An antibody Fv against the molybdopterin synthase sulfur carrier subunit

Let's begin with the surface our antibody covers on the molybdopterin synthase sulfur carrier subunit from Thermoprotei. It is mostly strands and loops, with leucines and phenylalanines lying among polar and charged side chains.

Here is the target: MKITILFFATLRDKFGKEKTVKLNRNSTRLIEVISKVDGLKEEIVEGGSIKKMYKILVNGINVEFLDKLDTLVRDGDEICIFPPAGGG

Here is the starting antibody: VH: QVQLVQSGAEVKKPGASVKVSCRASGYTVSNYAMSWVRQAPGQGLEWMGWIFAEAGATDYSQKLQGRVTMTTDTSTNTVYMELRTLQSDDTAVYYCARDRRFSVGEDRDYGMDVWGQGTTVTVSS VL: DVVMTQSPLSLPVTLGQPASISCRSSQSLGESRARRALNWFQQGPGQSPRRLIYKASTRASGVPDRFSGSGSGTDFTLKISRVEAEDVGVYYCMQSVLSQSTFGGGTKVEIK

Backbone model:
Amino acid sequence: MKITILFFATLRDKFGKEKTVKLNRNSTRLIEVISKVDGLKEEIVEGGSIKKMYKILVNGINVEFLDKLDTLVRDGDEICIFPPAGGG
Amino acid sequence: QVQLVQSGAEVKKPGASVKVSCRASGYTVSNYAMSWVRQAPGQGLEWMGWIFAEAGATDYSQKLQGRVTMTTDTSTNTVYMELRTLQSDDTAVYYCARDRRFSVGEDRDYGMDVWGQGTTVTVSS
Amino acid sequence: DVVMTQSPLSLPVTLGQPASISCRSSQSLGESRARRALNWFQQGPGQSPRRLIYKASTRASGVPDRFSGSGSGTDFTLKISRVEAEDVGVYYCMQSVLSQSTFGGGTKVEIK
């Protein structure tokens, strides 16, 4: 399967605009996809949970309304990762 | 009811900037993305970019990257689009549209479902 | 960038007859992505665009059932089963599969 991860704001400086993750499976958990990108897990995950104020959307839906890091992802899914909102 | 009301028509000279406002009523602007779309006279629709204020994020069309900035004023429930270094081919009607590609809630409804009335920007010598 | 190509550019139709508008993407949108990210809009003369179809085939609220959308991959179709006078205008497809969005060039529907 092939998953596209899109990065926004300051994450683009570290990871670029997008990464493609290829896995020899039909589906997997979101955390497994995150673990395939060097440095990403350390950036957005702490203690088995998504770091506060980071937002992860699977196909436009915040994973807080799904199964968080255990959310199943499938071929062609799009993951959007937003860092904490700046200032305000 | 959800409504988007844009600022009035503008006439600009080449090299100037324009800042168009889009005020929402009936919902909180930071809860969804907001896209901007323009239409030159006699031409089709051209997507310019979106802002997702909840995430503090924007993305712009590659054509306009570096010339466009989108911002939000949450106290007035308003989104702004600024286009810099105007040229005559920037003459167009500019639309804001609520973009449901991102949301803070569980509702899934993809697309630009509510559109502003449009703002005519004319760039001439 | 994904390019969306519509055909025909102009579509004169007799009232009460069917109409069909094609939209083709330069890259496959995938079946799952197409259902999320392929939209159709209608723009009447002098008016703002309005959403007709989202998720490739879901009618927006208030859109008559004579409008239907279909397709996947690279090929998408908007159909009007019986054209009414109020259907005059320009129809646009749009993709939003990645963070970017791209409109098709438009199809002008007019009564002949």

Every structure is computed, and every effect on binding is judged from a predicted interface rather than measured. Numbering runs sequentially along each chain. Antibody residues are labelled heavy-chain or light-chain, and the rest are the target's.

At the start, heavy-chain W50 and light-chain S99 rest against F8, while heavy-chain A55, A57 and F102 gather around F82. Heavy-chain E54 and D59 form salt bridges with K55 and R12, respectively. Light-chain R33 hydrogen bonds to the G76 backbone, and light-chain R36 to N59. Each design is built from and compared with the best so far, which we call the reference.

Design 1. The sequence containing heavy-chain E54Q is predicted to bind about as tightly as the reference. This CDR-H2 glutamate lies against K55 and pairs with its charge, whereas neutral glutamine only grazes K55 and N62. The salt bridge seems to add little here, and we keep the starting sequence.

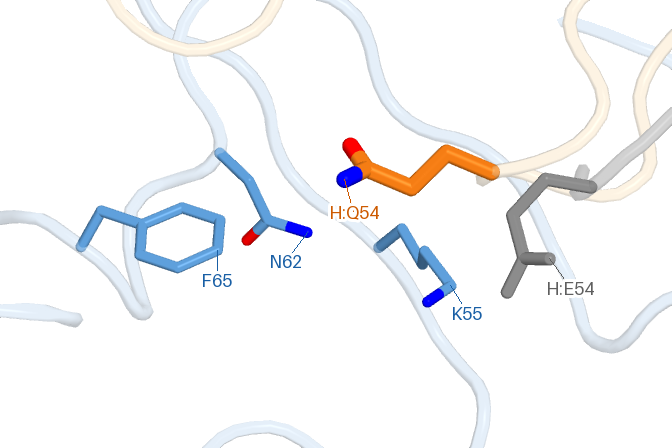
Heavy-chain E54Q near K55, N62 and F65, with the old side chain gray, the new one orange and target residues blue. These views use one predicted model apiece and draw its polar contacts as dashes; the text counts only contacts that most of the models share.

Design 2. So here's the deal with heavy-chain S30T: predicted binding stays about the same. Neither serine nor threonine keeps in contact with the target from this CDR-H1 position. A backbone hydrogen bond appears between heavy-chain E54 and K55, to no evident benefit, and the reference stands.

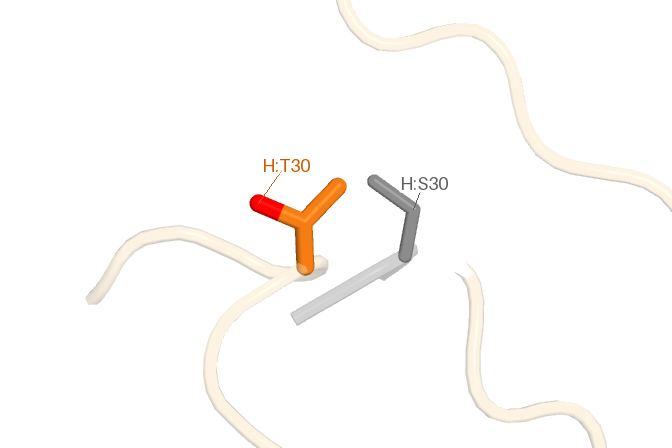
Heavy-chain S30T, with no target residue close enough to draw.

Design 3. What heavy-chain A55V does to predicted binding is improve it. Alanine in CDR-H2 touches F82, and the larger valine reaches K55 too, plausibly filling more nonpolar space. Heavy-chain F102 trades F82 for G60, and heavy-chain E54 loses its salt bridge. This design becomes the reference.

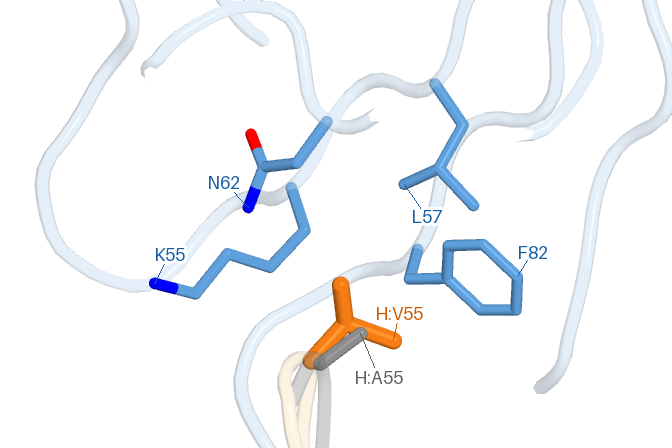
Heavy-chain A55V among K55, L57, N62 and F82, with the old antibody laid onto the new pose.

Design 4. The thing to know about heavy-chain F52W/V104T with light-chain S32R is that it strengthens the modelled interaction. In CDR-H2, tryptophan keeps phenylalanine's contact with L57 and extends to F82. In CDR-H3, threonine only brushes F65, where valine was packed. In CDR-L1, a serine that hardly reached G76 becomes an arginine that forms a salt bridge with D77 and lies against R74, despite their like charges.

The pose shifts, restoring the heavy-chain E54 salt bridge and bringing light-chain R33 against E78, while heavy-chain F102 leaves G60 and C80 for F82. The broader ring and the new charge pair may both help, but we cannot divide the credit. All three mutations carry forward.

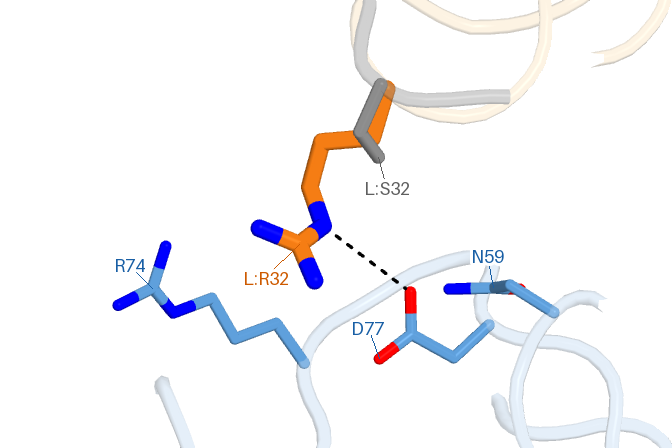
Light-chain S32R near N59, R74 and D77, with the old antibody laid onto the new pose.

Design 5. We look next at heavy-chain S103H with light-chain R32N/S99D, and the prediction is much weaker binding. Histidine keeps the CDR-H3 backbone hydrogen bond to G60, adds one to N62 and packs against G60. Aspartate in CDR-L3 stays on F8 and gains a salt bridge with R12. Asparagine, however, gives up R74 and D77 and merely skims D75. That loss may outweigh the gains, though this design cannot isolate it.

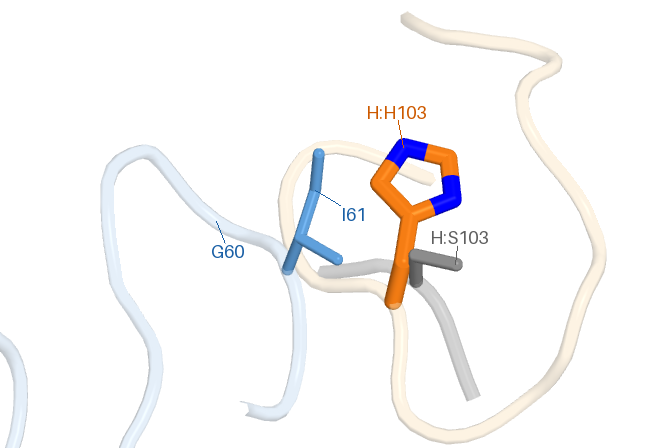
Heavy-chain S103H beside G60 and I61.

Design 6. The sequence containing heavy-chain W50D/W52Y with light-chain V97A is expected to bind far more loosely. In the reference, the tryptophans cover F8, L57 and F82, while the valine scarcely meets E78. The variant cannot be placed reliably, so its contacts are unknown. Removing aromatic surface and putting a charge beside F8 are plausible costs.

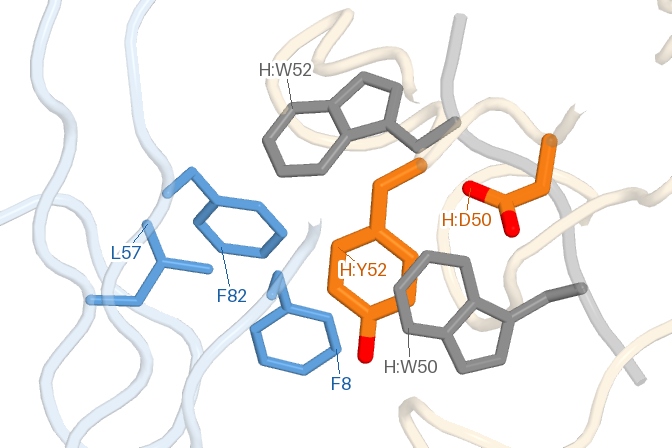
Heavy-chain W50D/W52Y with F8, L57 and F82.

Design 7. Here's the deal with light-chain E31D: it is predicted to bind better. The CDR-L1 side chain shortens by one carbon and keeps its charge. Neither version has a lasting contact with the target, so the contacts don't explain the gain. We take this as our new reference.

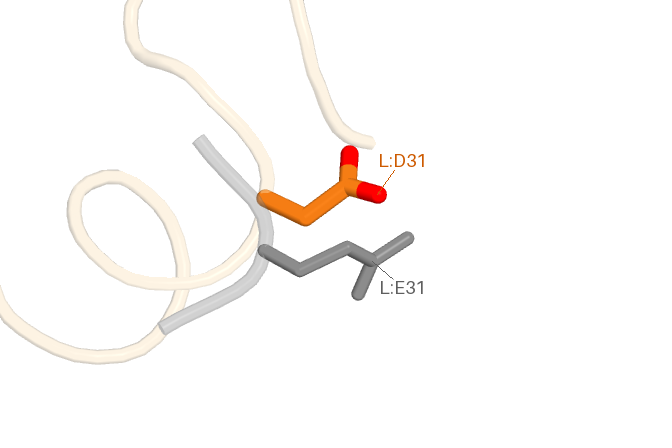
Light-chain E31D, with no target residue near enough to show.

Design 8. What heavy-chain S103I/G105Y with light-chain R33P does to computed binding is reduce it sharply. Isoleucine preserves serine's contacts with G60 and I61, and tyrosine, like glycine, only grazes F65. Proline loses arginine's packing against G76 and E78, and may also constrain CDR-L1. Elsewhere, heavy-chain W52 leaves L57 and light-chain R36 stops packing against N59. Proline is a reasonable suspect, but it isn't tested alone.

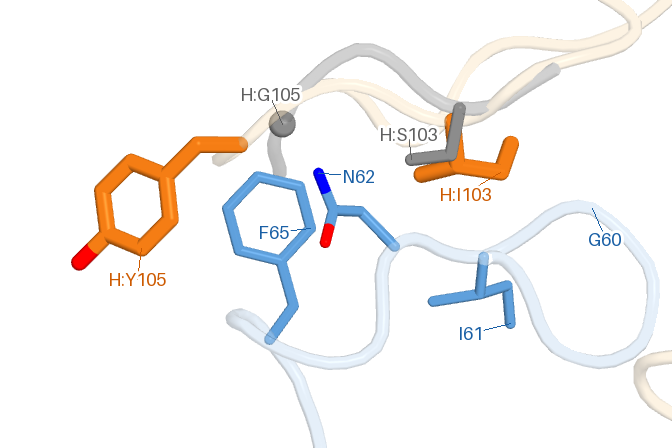
Heavy-chain S103I/G105Y near G60, I61, N62 and F65.

Design 9. The thing to know about light-chain R32Y is that it greatly weakens the predicted interaction. Tyrosine loses the D77 salt bridge and the R74 packing, and just brushes N59. Its neighbour, light-chain R33, comes away from G76 and E78. This single mutation suggests that arginine both supplies a useful charge and helps seat the loop.

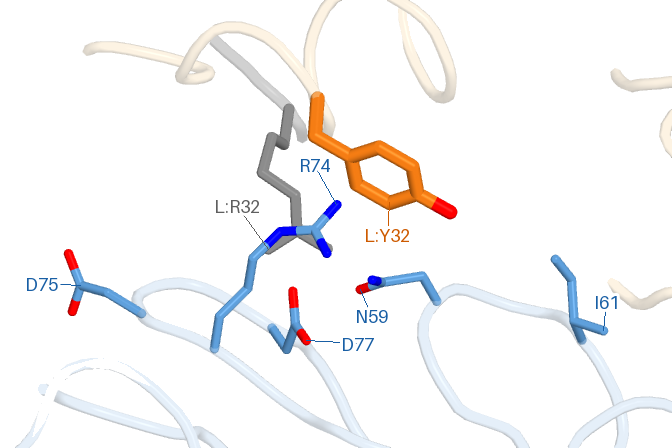
Light-chain R32Y with N59, I61, R74, D75 and D77.

Design 10. We turn to heavy-chain V55P/R101K with light-chain R33H, and the prediction is a large drop in binding. The valine had packed against K55 and F82, the heavy-chain arginine had grazed G60, and the light-chain arginine had rested on G76 and E78. No dependable pose emerges for the variant, so we cannot trace the loss to any one contact.

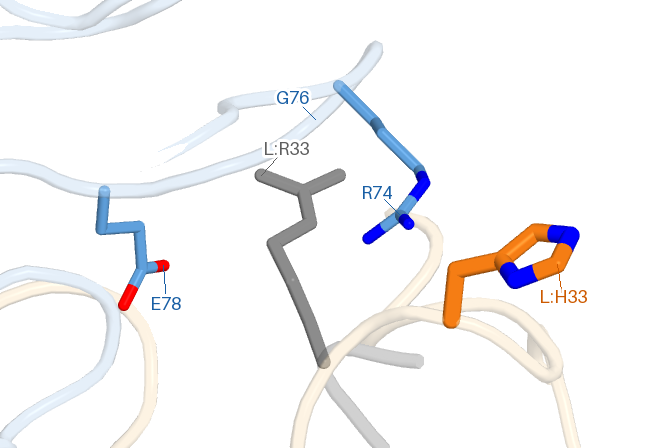
Light-chain R33H near R74, G76 and E78, with the variant laid onto the earlier design's pose.

Design 11. The sequence containing heavy-chain V55I with light-chain R36K/L98M is predicted to bind much more loosely. Isoleucine still meets K55 and F82. Lysine, though positive, loses arginine's hydrogen bond and packing with N59 and its salt bridge with E78. Methionine in CDR-L3 touches only L6, where leucine also met T4 and E78 and made a backbone hydrogen bond with E78. The pose shifts, bringing heavy-chain R108 onto N59 and G60 but taking heavy-chain W52 off F82. The light-chain losses look the likelier cause.

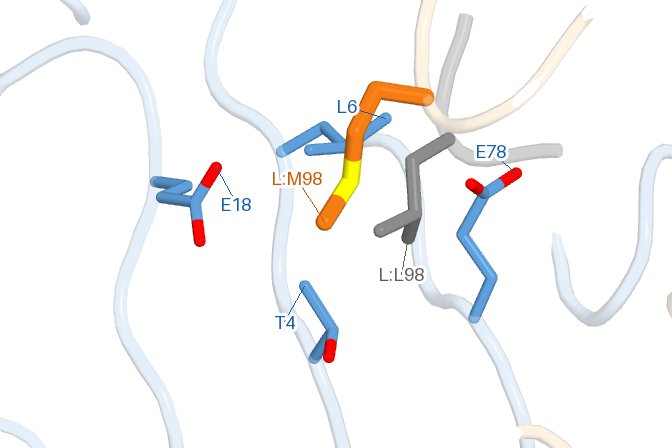
Light-chain L98M among T4, L6, E18 and E78.

Design 12. So here's the story with light-chain L98V: modelled binding is far worse. Valine keeps L6 but loses T4 and E78, including the backbone hydrogen bond, and heavy-chain D59 slips off F8. Both valine and methionine are hydrophobic and both cover less of this patch, so leucine's particular shape seems to matter.

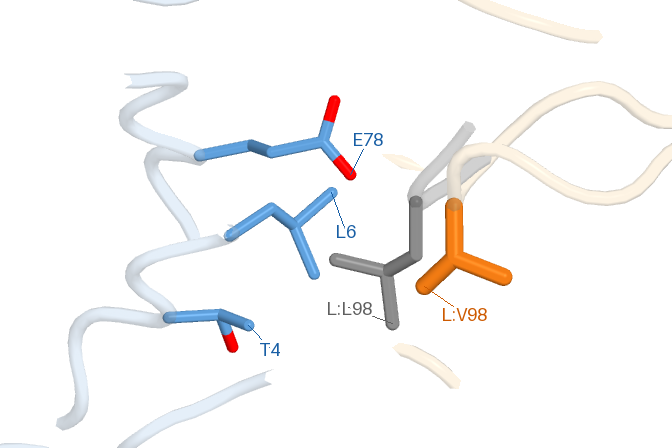
Light-chain L98V beside T4, L6 and E78.

Design 13. What heavy-chain S103G with light-chain R32Y/R33G does to expected binding is cut it substantially. The heavy-chain glycine retains the backbone bond to G60 but loses I61. In CDR-L1, tyrosine gives up D77 and hardly reaches R74, while glycine abandons G76 and E78. The tyrosine was already costly alone, so we can't say what the glycines add.

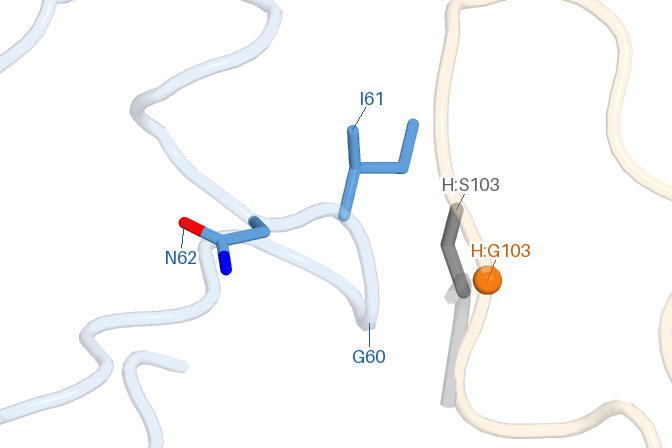
Heavy-chain S103G near G60, I61 and N62.

Design 14. The thing to know about heavy-chain D59F/S103Y with light-chain R36I is that it severely weakens the computed interaction. Phenylalanine stays on F8 and exchanges the R12 salt bridge for packing against L6 and K17. Tyrosine adds F65 to serine's contacts, while isoleucine loses N59 and E78. The shifted pose gains backbone hydrogen bonds with R12, K17 and N59, but parts heavy-chain F102 from F82. The added contacts apparently cannot make up for those lost.

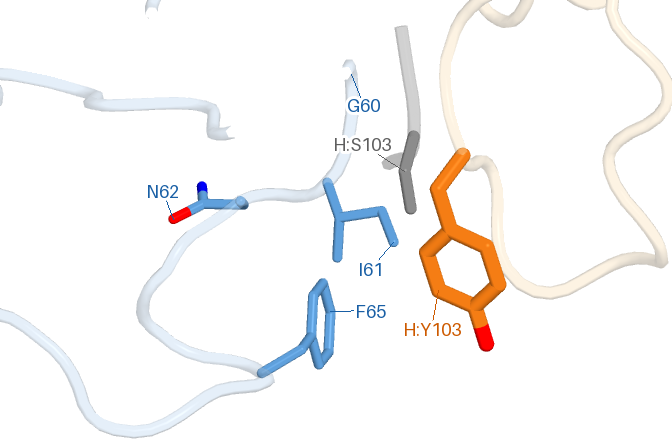
Heavy-chain S103Y with G60, I61, N62 and F65.

Design 15. We look at heavy-chain S103T with light-chain R36N/L98M, and the prediction is greatly reduced binding. Threonine loses I61 and the backbone bond to G60. Asparagine holds neither N59 nor E78, and methionine leaves leucine's patch to graze E18. As the pose moves, heavy-chain R108 picks up a salt bridge with E78, seemingly too little to compensate.

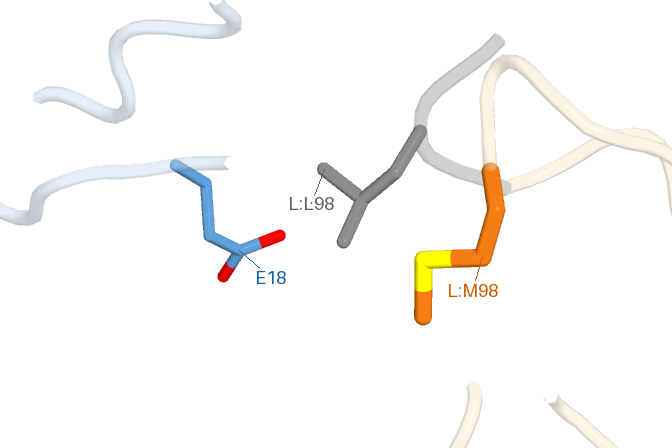
Light-chain L98M near E18, with the old antibody laid onto the new pose.

Design 16. The sequence containing heavy-chain R101S is modelled to bind far less tightly. Arginine and serine both only skim G60, so direct contacts don't explain it. Elsewhere, heavy-chain W52 leaves L57, heavy-chain D59 leaves F8, and heavy-chain E54 loses its salt bridge. Perhaps this CDR-H3 arginine helps hold the binding loops in position.

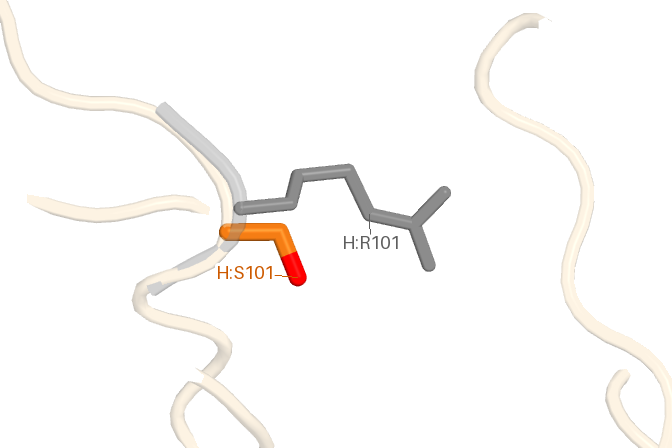
Heavy-chain R101S, with no target residue within drawing range.

Design 17. Here's the deal with heavy-chain D59Q/R101K plus light-chain R36K: it is predicted to bind much worse. Glutamine removes the charge that paired with R12, and lysines replace the arginine near G60 and the one holding N59 and E78. The pose is too uncertain to read new contacts, and any of these mutations could contribute.

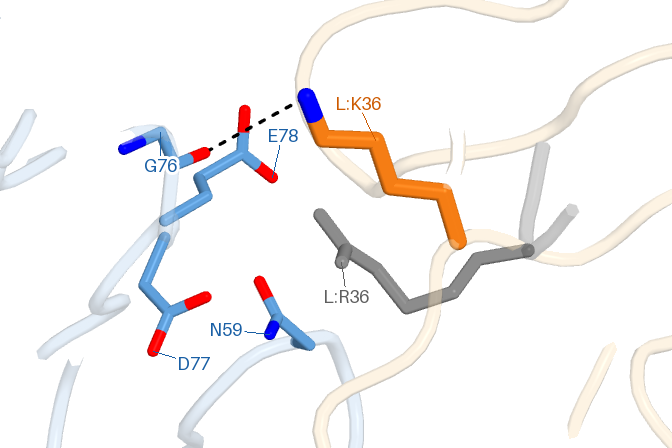
Light-chain R36K with N59, G76, D77 and E78.

Design 18. What light-chain R33K does to predicted binding is reduce it greatly. Lysine keeps the positive charge and lies against G76 and E78, just as arginine does, so the contacts offer no explanation. Arginine's longer reach or flat guanidinium group may matter.

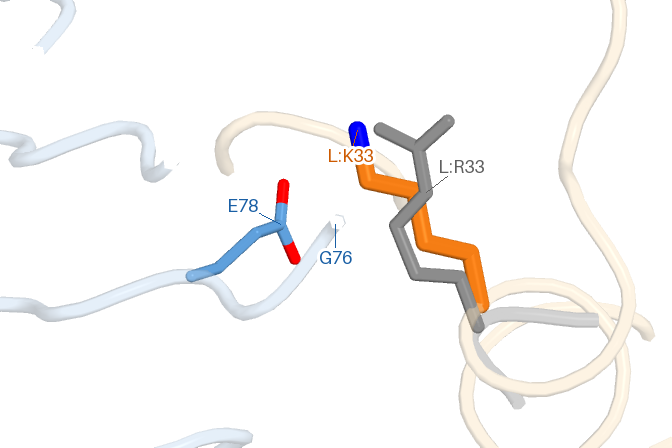
Light-chain R33K beside G76 and E78.

Our best overall is design 7, carrying heavy-chain F52W/A55V/V104T and light-chain E31D/S32R. Its interface is modelled with confidence, and it is predicted to bind far better than the start.

Here is its sequence: VH: QVQLVQSGAEVKKPGASVKVSCRASGYTVSNYAMSWVRQAPGQGLEWMGWIWAEVGATDYSQKLQGRVTMTTDTSTNTVYMELRTLQSDDTAVYYCARDRRFSTGEDRDYGMDVWGQGTTVTVSS VL: DVVMTQSPLSLPVTLGQPASISCRSSQSLGDRRARRALNWFQQGPGQSPRRLIYKASTRASGVPDRFSGSGSGTDFTLKISRVEAEDVGVYYCMQSVLSQSTFGGGTKVEIK

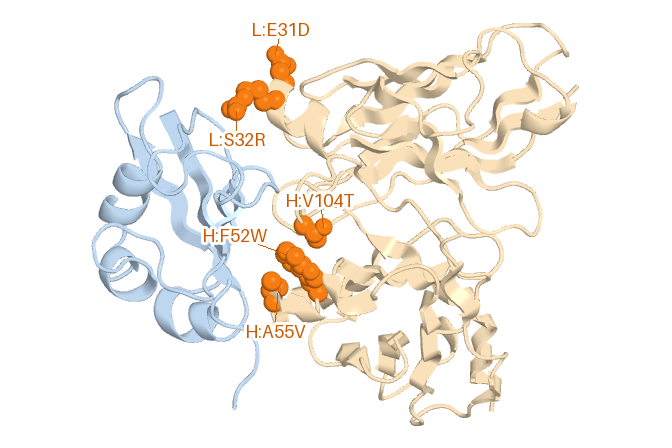
The whole final complex, with the target pale blue, the antibody pale orange and side chains that differ from the start as orange spheres.

So what does this target want? Over F8, L57 and F82, the predictions favor aromatic and nonpolar cover from heavy-chain W50, W52, V55, A57 and F102, with valine's advantage over alanine shown on its own. Nearby, heavy-chain D59 pairs with R12, and heavy-chain S103 bonds backbone to backbone with G60, though neither is mutated alone. The heavy-chain E54 salt bridge looks dispensable, at least in the starting antibody.

On the light chain, the predictions favor arginines toward the target's acidic D77 and E78: light-chain R32 at D77, light-chain R33 over G76 and E78, and light-chain R36 at N59 and E78, the last tested only in combinations. They also favor light-chain L98 across T4, L6 and E78, and, for reasons direct contacts don't reveal, light-chain D31 and heavy-chain R101.

The predictions argue against stripping away the aromatic cover, shortening that leucine, or replacing those arginines, even with lysine. A variant can keep the same charge, or gain new contacts, and still be predicted to bind much more weakly.